Changing a nanobody against a molybdopterin synthase sulfur carrier subunit

The target, molybdopterin synthase sulfur carrier subunit from unclassified Gemmatimonadaceae: MTPSVKHRVQLFASWSDTLGPEVEVELPAGARVADLLETLETQAKSKSITPLPRPSVALNQRYAKPDAVLAAGDEIAIIPPVAGG

The starting nanobody and first template, numbered sequentially like the target: QVQLQESGGGLVQPGGSLRLSCAASGRTFGIDAMSWFRQAPGKEREFVAVALSERGMTFYADSVQGRFTVSRDDAKNTVYLQMNSLKPEDTAVYYCAISFELGGGGYKSYWGQGTQVTVSA

Here is the predicted structure of the unmutated complex.
Amino acid sequence: MTPSVKHRVQLFASWSDTLGPEVEVELPAGARVADLLETLETQAKSKSITPLPRPSVALNQRYAKPDAVLAAGDEIAIIPPVAGG
Amino acid sequence: QVQLQESGGGLVQPGGSLRLSCAASGRTFGIDAMSWFRQAPGKEREFVAVALSERGMTFYADSVQGRFTVSRDDAKNTVYLQMNSLKPEDTAVYYCAISFELGGGGYKSYWGQGTQVTVSA
């Protein structure tokens, strides 16, 4: 039996337009931000052919790196890119 | 064309406070994120805080959480950074940035010229 954790993810801008303002994503315990992003990108592709901008991620109102580990109860937000380019 | 102008920087003692402002001018529309970055001498530019237009959400770097507050006034296309409990480590040039989605997965940002904040005894 593989433990799983359900995560509530807030979405914004075009991500919200595609997947809604909030989604629930189930991932194995110990999953990282990068794993979450991969799952969301797959779900977005299944809903629309329009490419979405690569997002930034916040955990508990703090900017998160792709290797950060997700914990049950984390407040997760997929936000517009904040680093420019 | 969009121009950003930061103001409010200066010299302050440790434990002190400053409030930065950044006004966007020119043809602006649908600004998704207004943010602050900083760059200390010899270091890479780092994220400080962001205020989203949607649902009034704000997010912070770990190093400033609880001490800095970002806010925005969309009627004035202005973002603010209230900096409290300042430490010498906060010494940097502070930049504001705004960003827009372009569609098709694209994204455009504009940067201000920066304002110096110095925290020194």

All structures and binding effects here are predicted by computation, and none is measured in a laboratory.

Problem: What does M57R in the nanobody's CDR2 do?

Solution: Predicted affinity is higher. Met57 lies against target Phe12. Arginine keeps that contact and adds a hydrogen bond to target Gln10 and a salt bridge to target Glu75, probably because it combines a long stem with a charged tip. Framework Trp111 also gains contact with target Gly84. This mutant becomes the template.

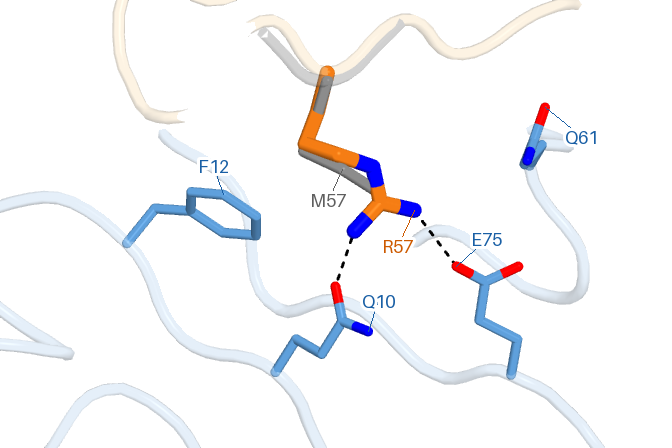
M57R near target Gln10, Phe12 and Glu75, with the old side chain gray, the new one orange and target residues blue. Each close-up shows one of several predicted models, with close polar atoms joined by dashes; the text counts only contacts that most of the models share.

Problem: How does Y107Q in CDR3 compare with the template?

Solution: It is inferior by the score. Glutamine rests against target Pro81 just as tyrosine does, while binder Asp32 loses touch with target Pro80. These contacts do not clearly explain the decline. Tyr107 stays.

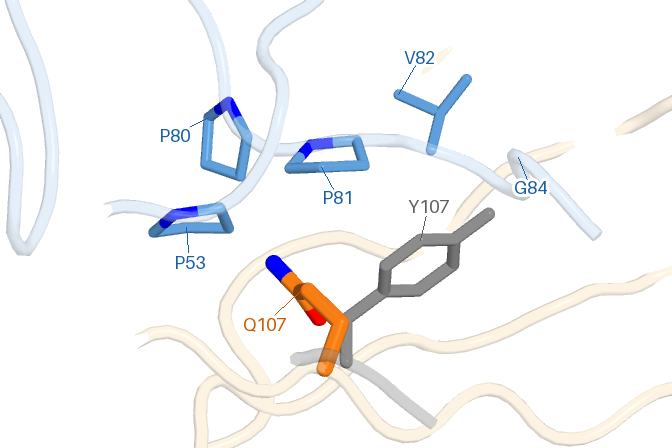
Y107Q with target Pro80, Pro81 and Val82.

Problem: What follows from T58D in CDR2?

Solution: The change is predicted to weaken binding. Thr58 only grazes target Gln61, and aspartate finds no lasting partner. Threonine may better support the local backbone shape, and it is kept.

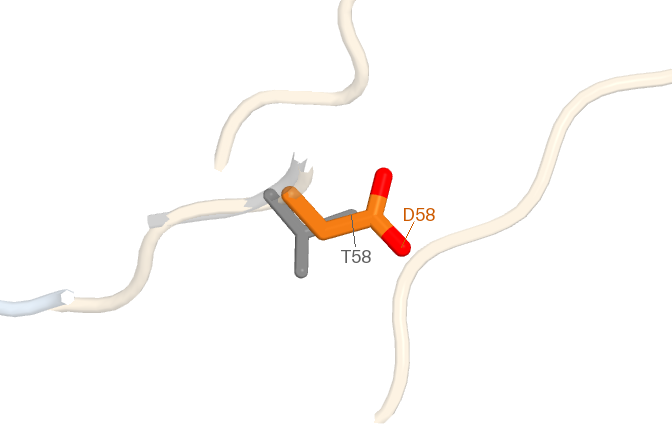
T58D, with no target residue close enough to draw.

Problem: What is the effect of S35N in CDR1?

Solution: Predicted affinity is lower. Ser35 scarcely reaches target Val82, whereas asparagine contacts it and hydrogen-bonds to target Tyr63. Binder Ala33, Ser109 and Trp111 gain contacts too, but framework Phe37 loses target Ala83 and Phe47 loses target Val82. The disturbed aromatic packing may outweigh the additions. The template stands.

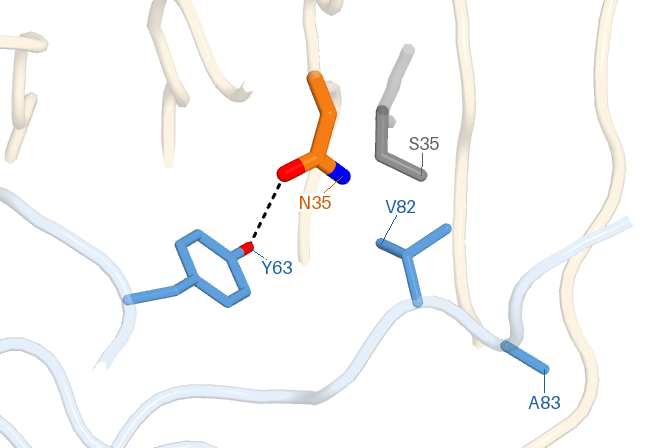
S35N with target Tyr63, Val82 and Ala83.

Problem: How does L52Y in CDR2 fare?

Solution: It is predicted to be severely damaging and is dropped. Binder Leu52 nestles among target Phe12, Ile79 and Pro80. With tyrosine the complex cannot be modelled reliably, which suggests that a rigid ring with a polar tip fits this hydrophobic spot poorly.

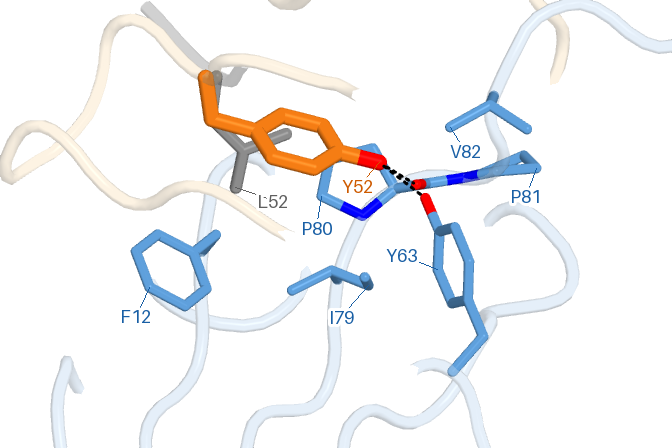
L52Y with target Phe12, Ile79 and Pro80.

Problem: What happens with R55I in CDR2?

Solution: Predicted affinity is much lower. Arg55 hydrogen-bonds to the backbone of target Leu11 and lies against target Phe12. Isoleucine, shorter and without a side-chain donor, does neither. Binder Glu54 also loses target Phe12 and Ala13, and Asp32 loses target Pro80, so arginine may help seat the whole loop. Arg55 remains.

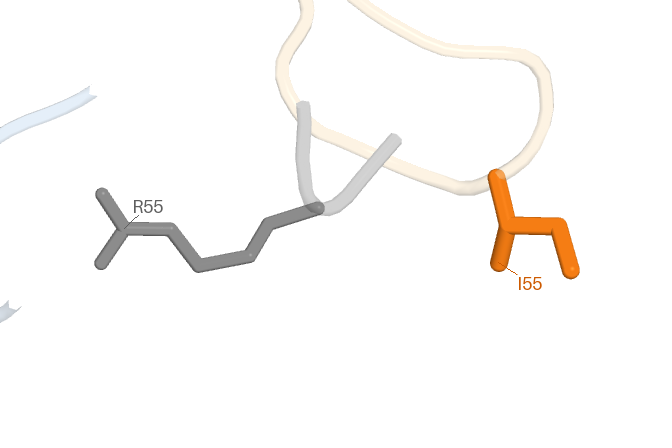
R55I, with the old binder laid onto the new pose and no target residue near enough to draw.

Problem: What about R55D at the same position?

Solution: This mutant is far inferior by the score. Aspartate holds neither target Leu11 nor Phe12, probably because it lacks arginine's reach and donor groups. Binder Asp62 gains packing with target Arg62, but Arg57 loses its salt bridge to target Glu75. The template is unchanged.

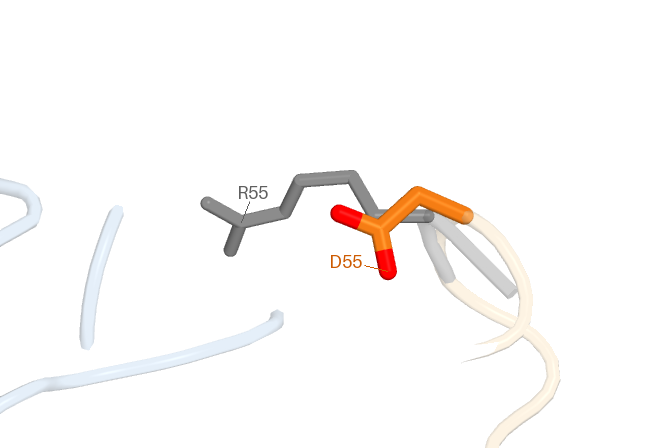
R55D, with the old binder laid onto the new pose and no target residue within drawing range.

Problem: What does R57N/G105F, in CDR2 and CDR3, do?

Solution: The pair is predicted to weaken binding greatly. Asn57 still touches target Phe12 but gives up arginine's bonds to target Gln10 and Glu75. Phe105 loses glycine's backbone hydrogen bond with target Pro51 and gains nothing stable. Binder Asp32 and Glu54 lose contacts as well. Either change could be responsible, and neither is kept.

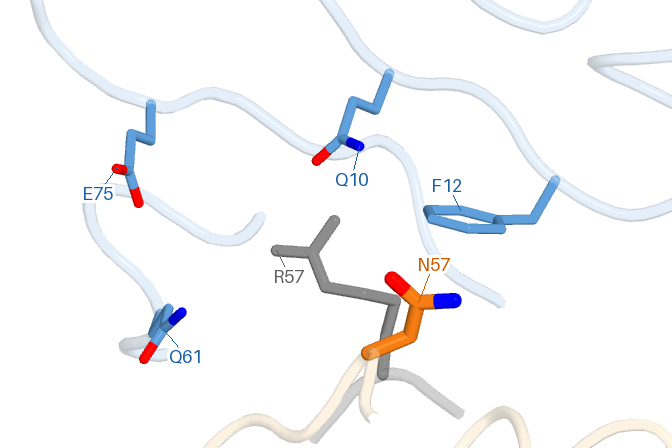
R57N with target Gln10, Phe12 and Glu75.

Problem: How does G105Y in CDR3 perform?

Solution: It is predicted to be damaging. The backbone hydrogen bond with target Pro51 disappears, and the ring makes no lasting contact. Binder Glu101 loses target Pro53, and Asp32 loses target Pro80. This loop may rely on glycine's flexibility to approach the target here. Gly105 stays.

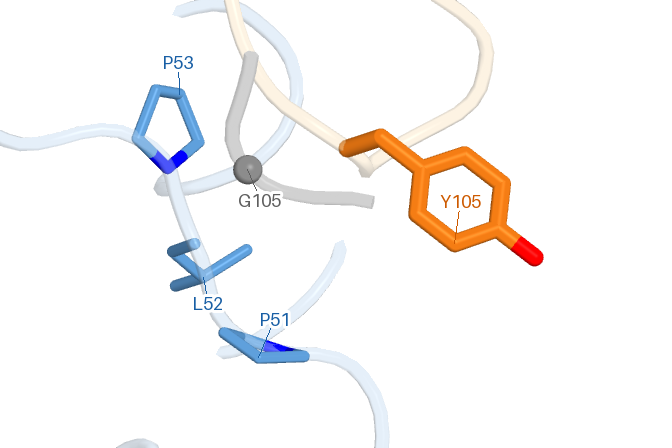
G105Y with target Pro51, Leu52 and Pro53.

Problem: What is the result of E101F in CDR3?

Solution: The change is predicted to strengthen binding. Glu101 hydrogen-bonds to target Ser14 and touches target Pro53. Phenylalanine instead covers target Ala13, Pro80 and Val82, and burying this nonpolar patch plausibly helps. Binder Thr58 gains hydrogen bonds to target Gln61 and Phe59 reaches target Phe12, although Phe37 and Phe47 lose target Val82 and Asp32 loses target Pro80. The template now carries M57R/E101F.

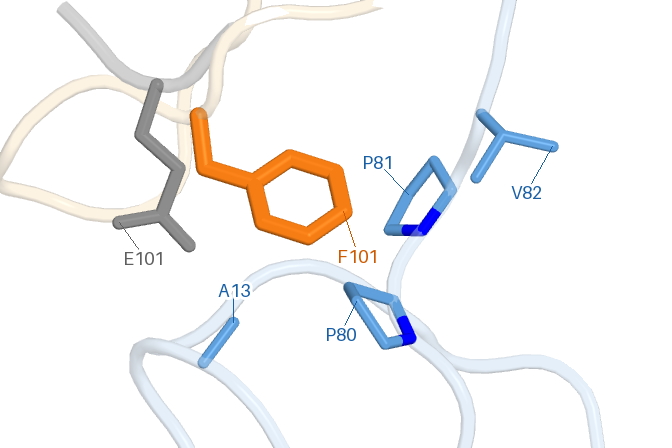
E101F with target Ala13, Pro80 and Val82, the old binder laid onto the new pose.

Problem: What comes of S99I in CDR3?

Solution: Predicted affinity is far lower, so Ser99 is retained. Serine hydrogen-bonds to the backbone of target Ala83. Isoleucine cannot replace that bond, and its branched bulk may crowd the site. No dependable binding arrangement emerges.

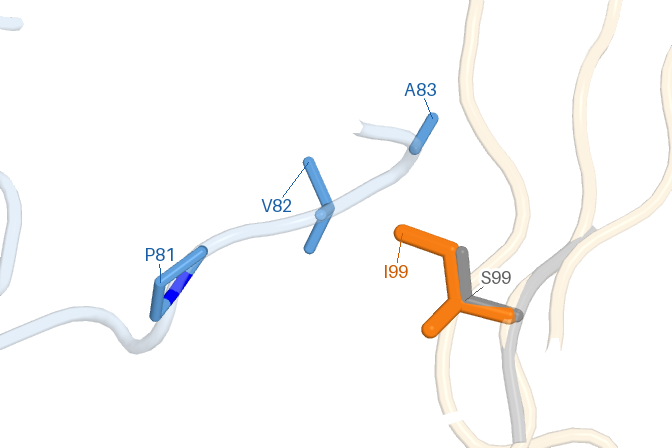
S99I laid onto the earlier design's pose, with target Pro81, Val82 and Ala83.

Problem: How does R55K/Y107G, in CDR2 and CDR3, compare?

Solution: It is far inferior by the score and is set aside. In the template, Arg55 bonds to the backbones of target Leu11 and Pro21 and touches target Phe12 and Pro21, while Tyr107 lies along target Pro81 through Gly84. Lysine lacks arginine's forked donor group, and glycine removes the ring. The mutant's placement is uncertain, and the two effects cannot be separated.

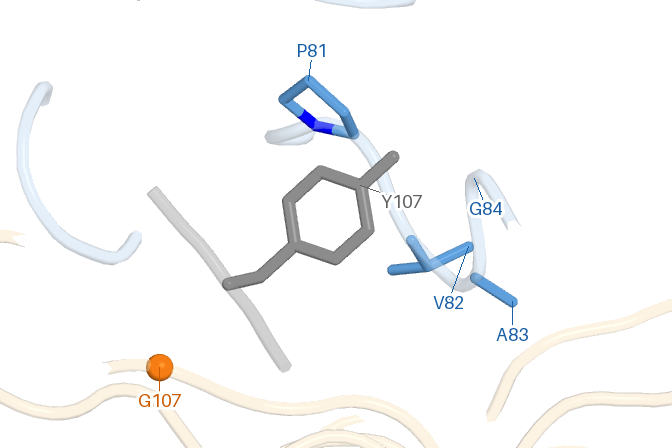
Y107G laid onto the earlier design's pose, with target Pro81 through Gly84.

Problem: What does E54R/F59W in CDR2 bring?

Solution: Together they are predicted to be highly damaging, and the template stands. Glu54 touches target Phe12 and bonds to the backbone of target Ala13. Phe59 sits among target Phe12, Ala58, Gln61, Tyr63, Ala77 and Ile79. The charge reversal, the larger ring or both may spoil the fit, but no trustworthy complex is available to show which.

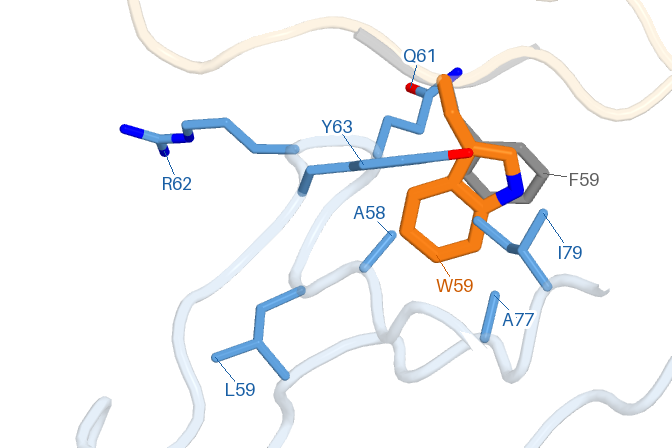
F59W laid onto the earlier design's pose, with target Ala58, Gln61, Tyr63, Ala77 and Ile79.

Problem: And E54K/S99T, in CDR2 and CDR3?

Solution: This pair is predicted to weaken binding sharply and is not kept. Lysine cannot accept a backbone hydrogen bond from target Ala13 as glutamate can. Threonine retains serine's hydroxyl but adds a methyl group near target Ala83. The complex is too uncertain to read, and neither change can be singled out.

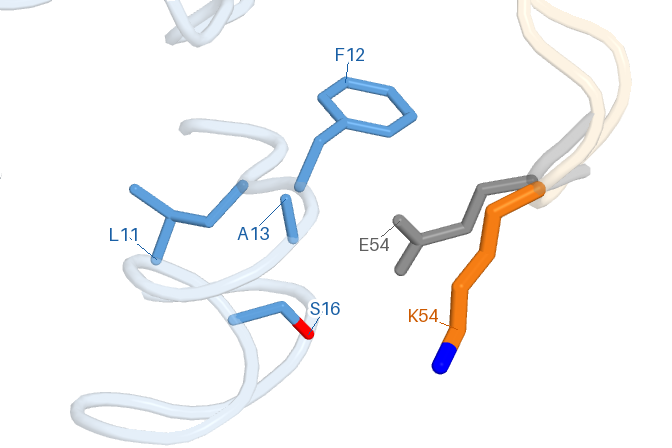
E54K laid onto the earlier design's pose, with target Leu11, Phe12, Ala13 and Ser16.

Problem: What is the effect of A33V in CDR1?

Solution: Predicted affinity is much lower. Ala33 only brushes target Val82, yet with valine the nanobody has no reliable placement. So faint a contact explains little, though there may be no room for extra methyl groups. Ala33 stays.

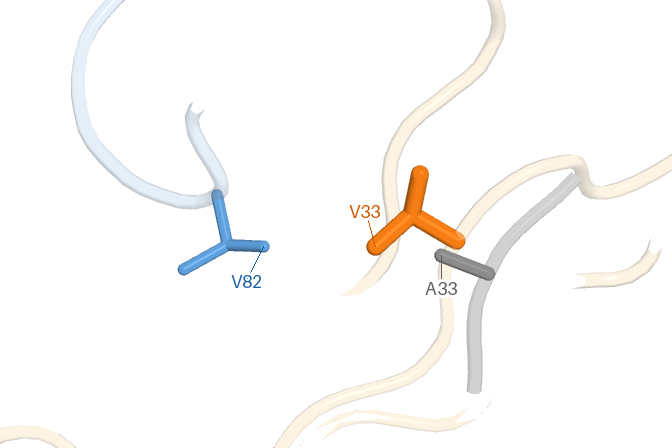
A33V with target Val82.

Problem: How does Y107D in CDR3 fare?

Solution: It is predicted to be advantageous. Tyrosine's broad contact with target Pro81 through Gly84 gives way to a hydrogen bond with the backbone of target Ala83. A short carboxylate may suit this exposed backbone in a way glutamine did not, although glutamine was tried on an earlier template. Y107D joins the template.

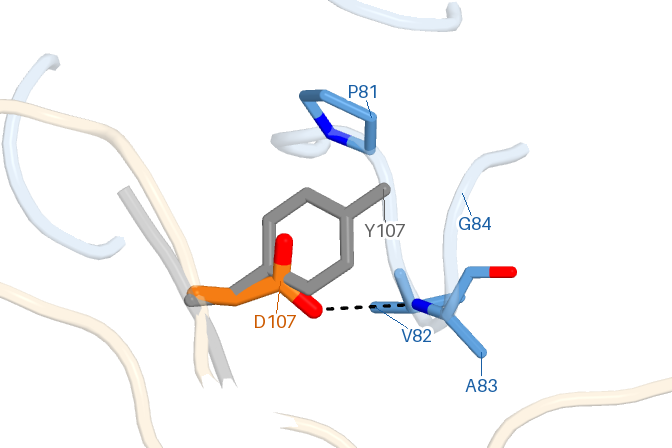
Y107D with target Pro81, Val82, Ala83 and Gly84.

Problem: What does G104S in CDR3 do?

Solution: It is predicted to be tolerated, with essentially no difference. Gly104 just skims target Thr50 and Pro51, and serine forms no persistent contact, so little seems at stake. The template keeps glycine.

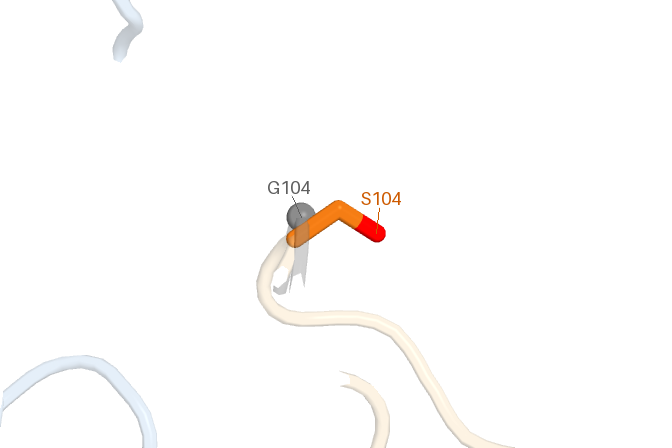
G104S, with no target residue close enough to show.

Problem: What follows from F101I in CDR3?

Solution: The mutant is far inferior by the score. Phenylalanine covers target Ala13, Pro80 and Val82, whereas isoleucine only grazes target Ala13, Pro80 and Pro81. Binder Ser109 also loses its bond to the backbone of target Ala83. The smaller, branched side chain apparently leaves the patch poorly covered. Phe101 stays in the template.

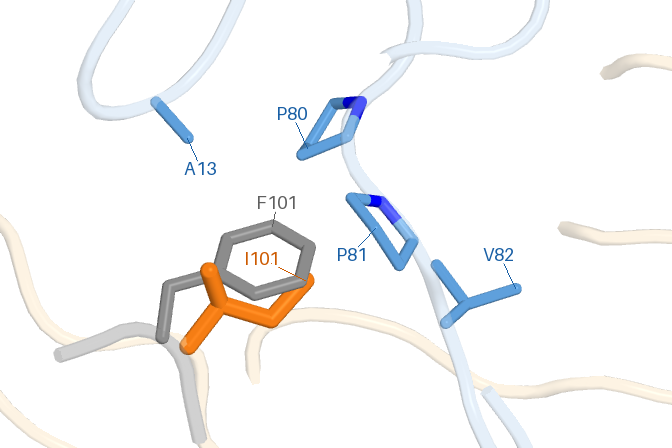
F101I with target Ala13, Pro80, Pro81 and Val82.

Problem: What happens with G56N/F101E, in CDR2 and CDR3?

Solution: Predicted affinity is higher. Position 56 has no stable target contact before or after, and Glu101 gives up the ring's contacts. However, binder Leu102 now meets target Ala13 and Pro80, and Phe47 regains target Val82, while Ser99 and Ser109 lose their bonds to target Ala83. CDR3 seems to rearrange so that leucine covers the nonpolar patch. Neither change can be credited alone, and both are carried forward.

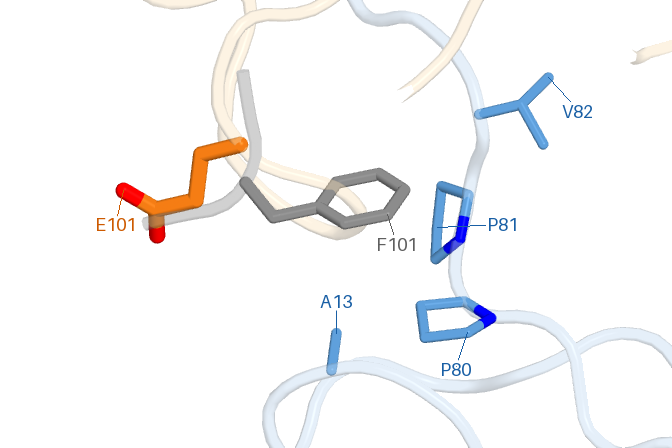
F101E with target Ala13, Pro80, Pro81 and Val82.

This mutant is the best design overall. It carries G56N/M57R/Y107D, with position 101 back at its original glutamate. It is far superior to the start by the score, and its interface is modelled with confidence.

Its sequence: QVQLQESGGGLVQPGGSLRLSCAASGRTFGIDAMSWFRQAPGKEREFVAVALSERNRTFYADSVQGRFTVSRDDAKNTVYLQMNSLKPEDTAVYYCAISFELGGGGDKSYWGQGTQVTVSA

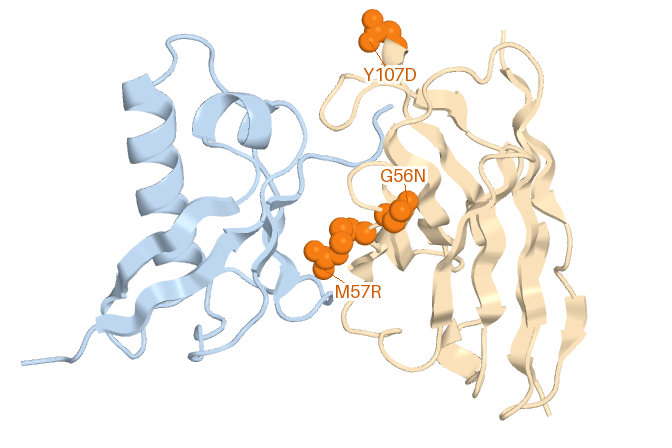
The final complex, with the target pale blue, the binder pale orange and side chains that differ from the start as orange spheres.

The predictions favor a CDR2 that surrounds target Phe12, with leucine at 52, glutamate at 54, arginines at 55 and 57, and phenylalanine at 59. Glu54 and Arg55 also bond to the nearby target backbone, and Arg57 to target Gln10, though its salt bridge to Glu75 is absent from the final model. Support for Glu54 and Phe59 rests on contacts and paired changes only. Binder Thr58, Tyr60 and Asp62 supply polar bonds along target Gln61 to Tyr63.

They also favor nonpolar cover for target Ala13, Pro80 and Val82, from Phe101 or, finally, Leu102, with framework Phe37, Phe47 and CDR2 Val50 around Val82. The target's tail pairs with hydrogen-bonding groups from binder Arg45, Ser109 and Trp111. Aspartate is favored at 107, although it has no steady contact in the final model.

The predictions argue against enlarging binder Ala33, Ser35, Ser99 or Gly105, against tyrosine at 52, aspartate at 58, isoleucine at 101 or glutamine at 107, and against giving up Arg55.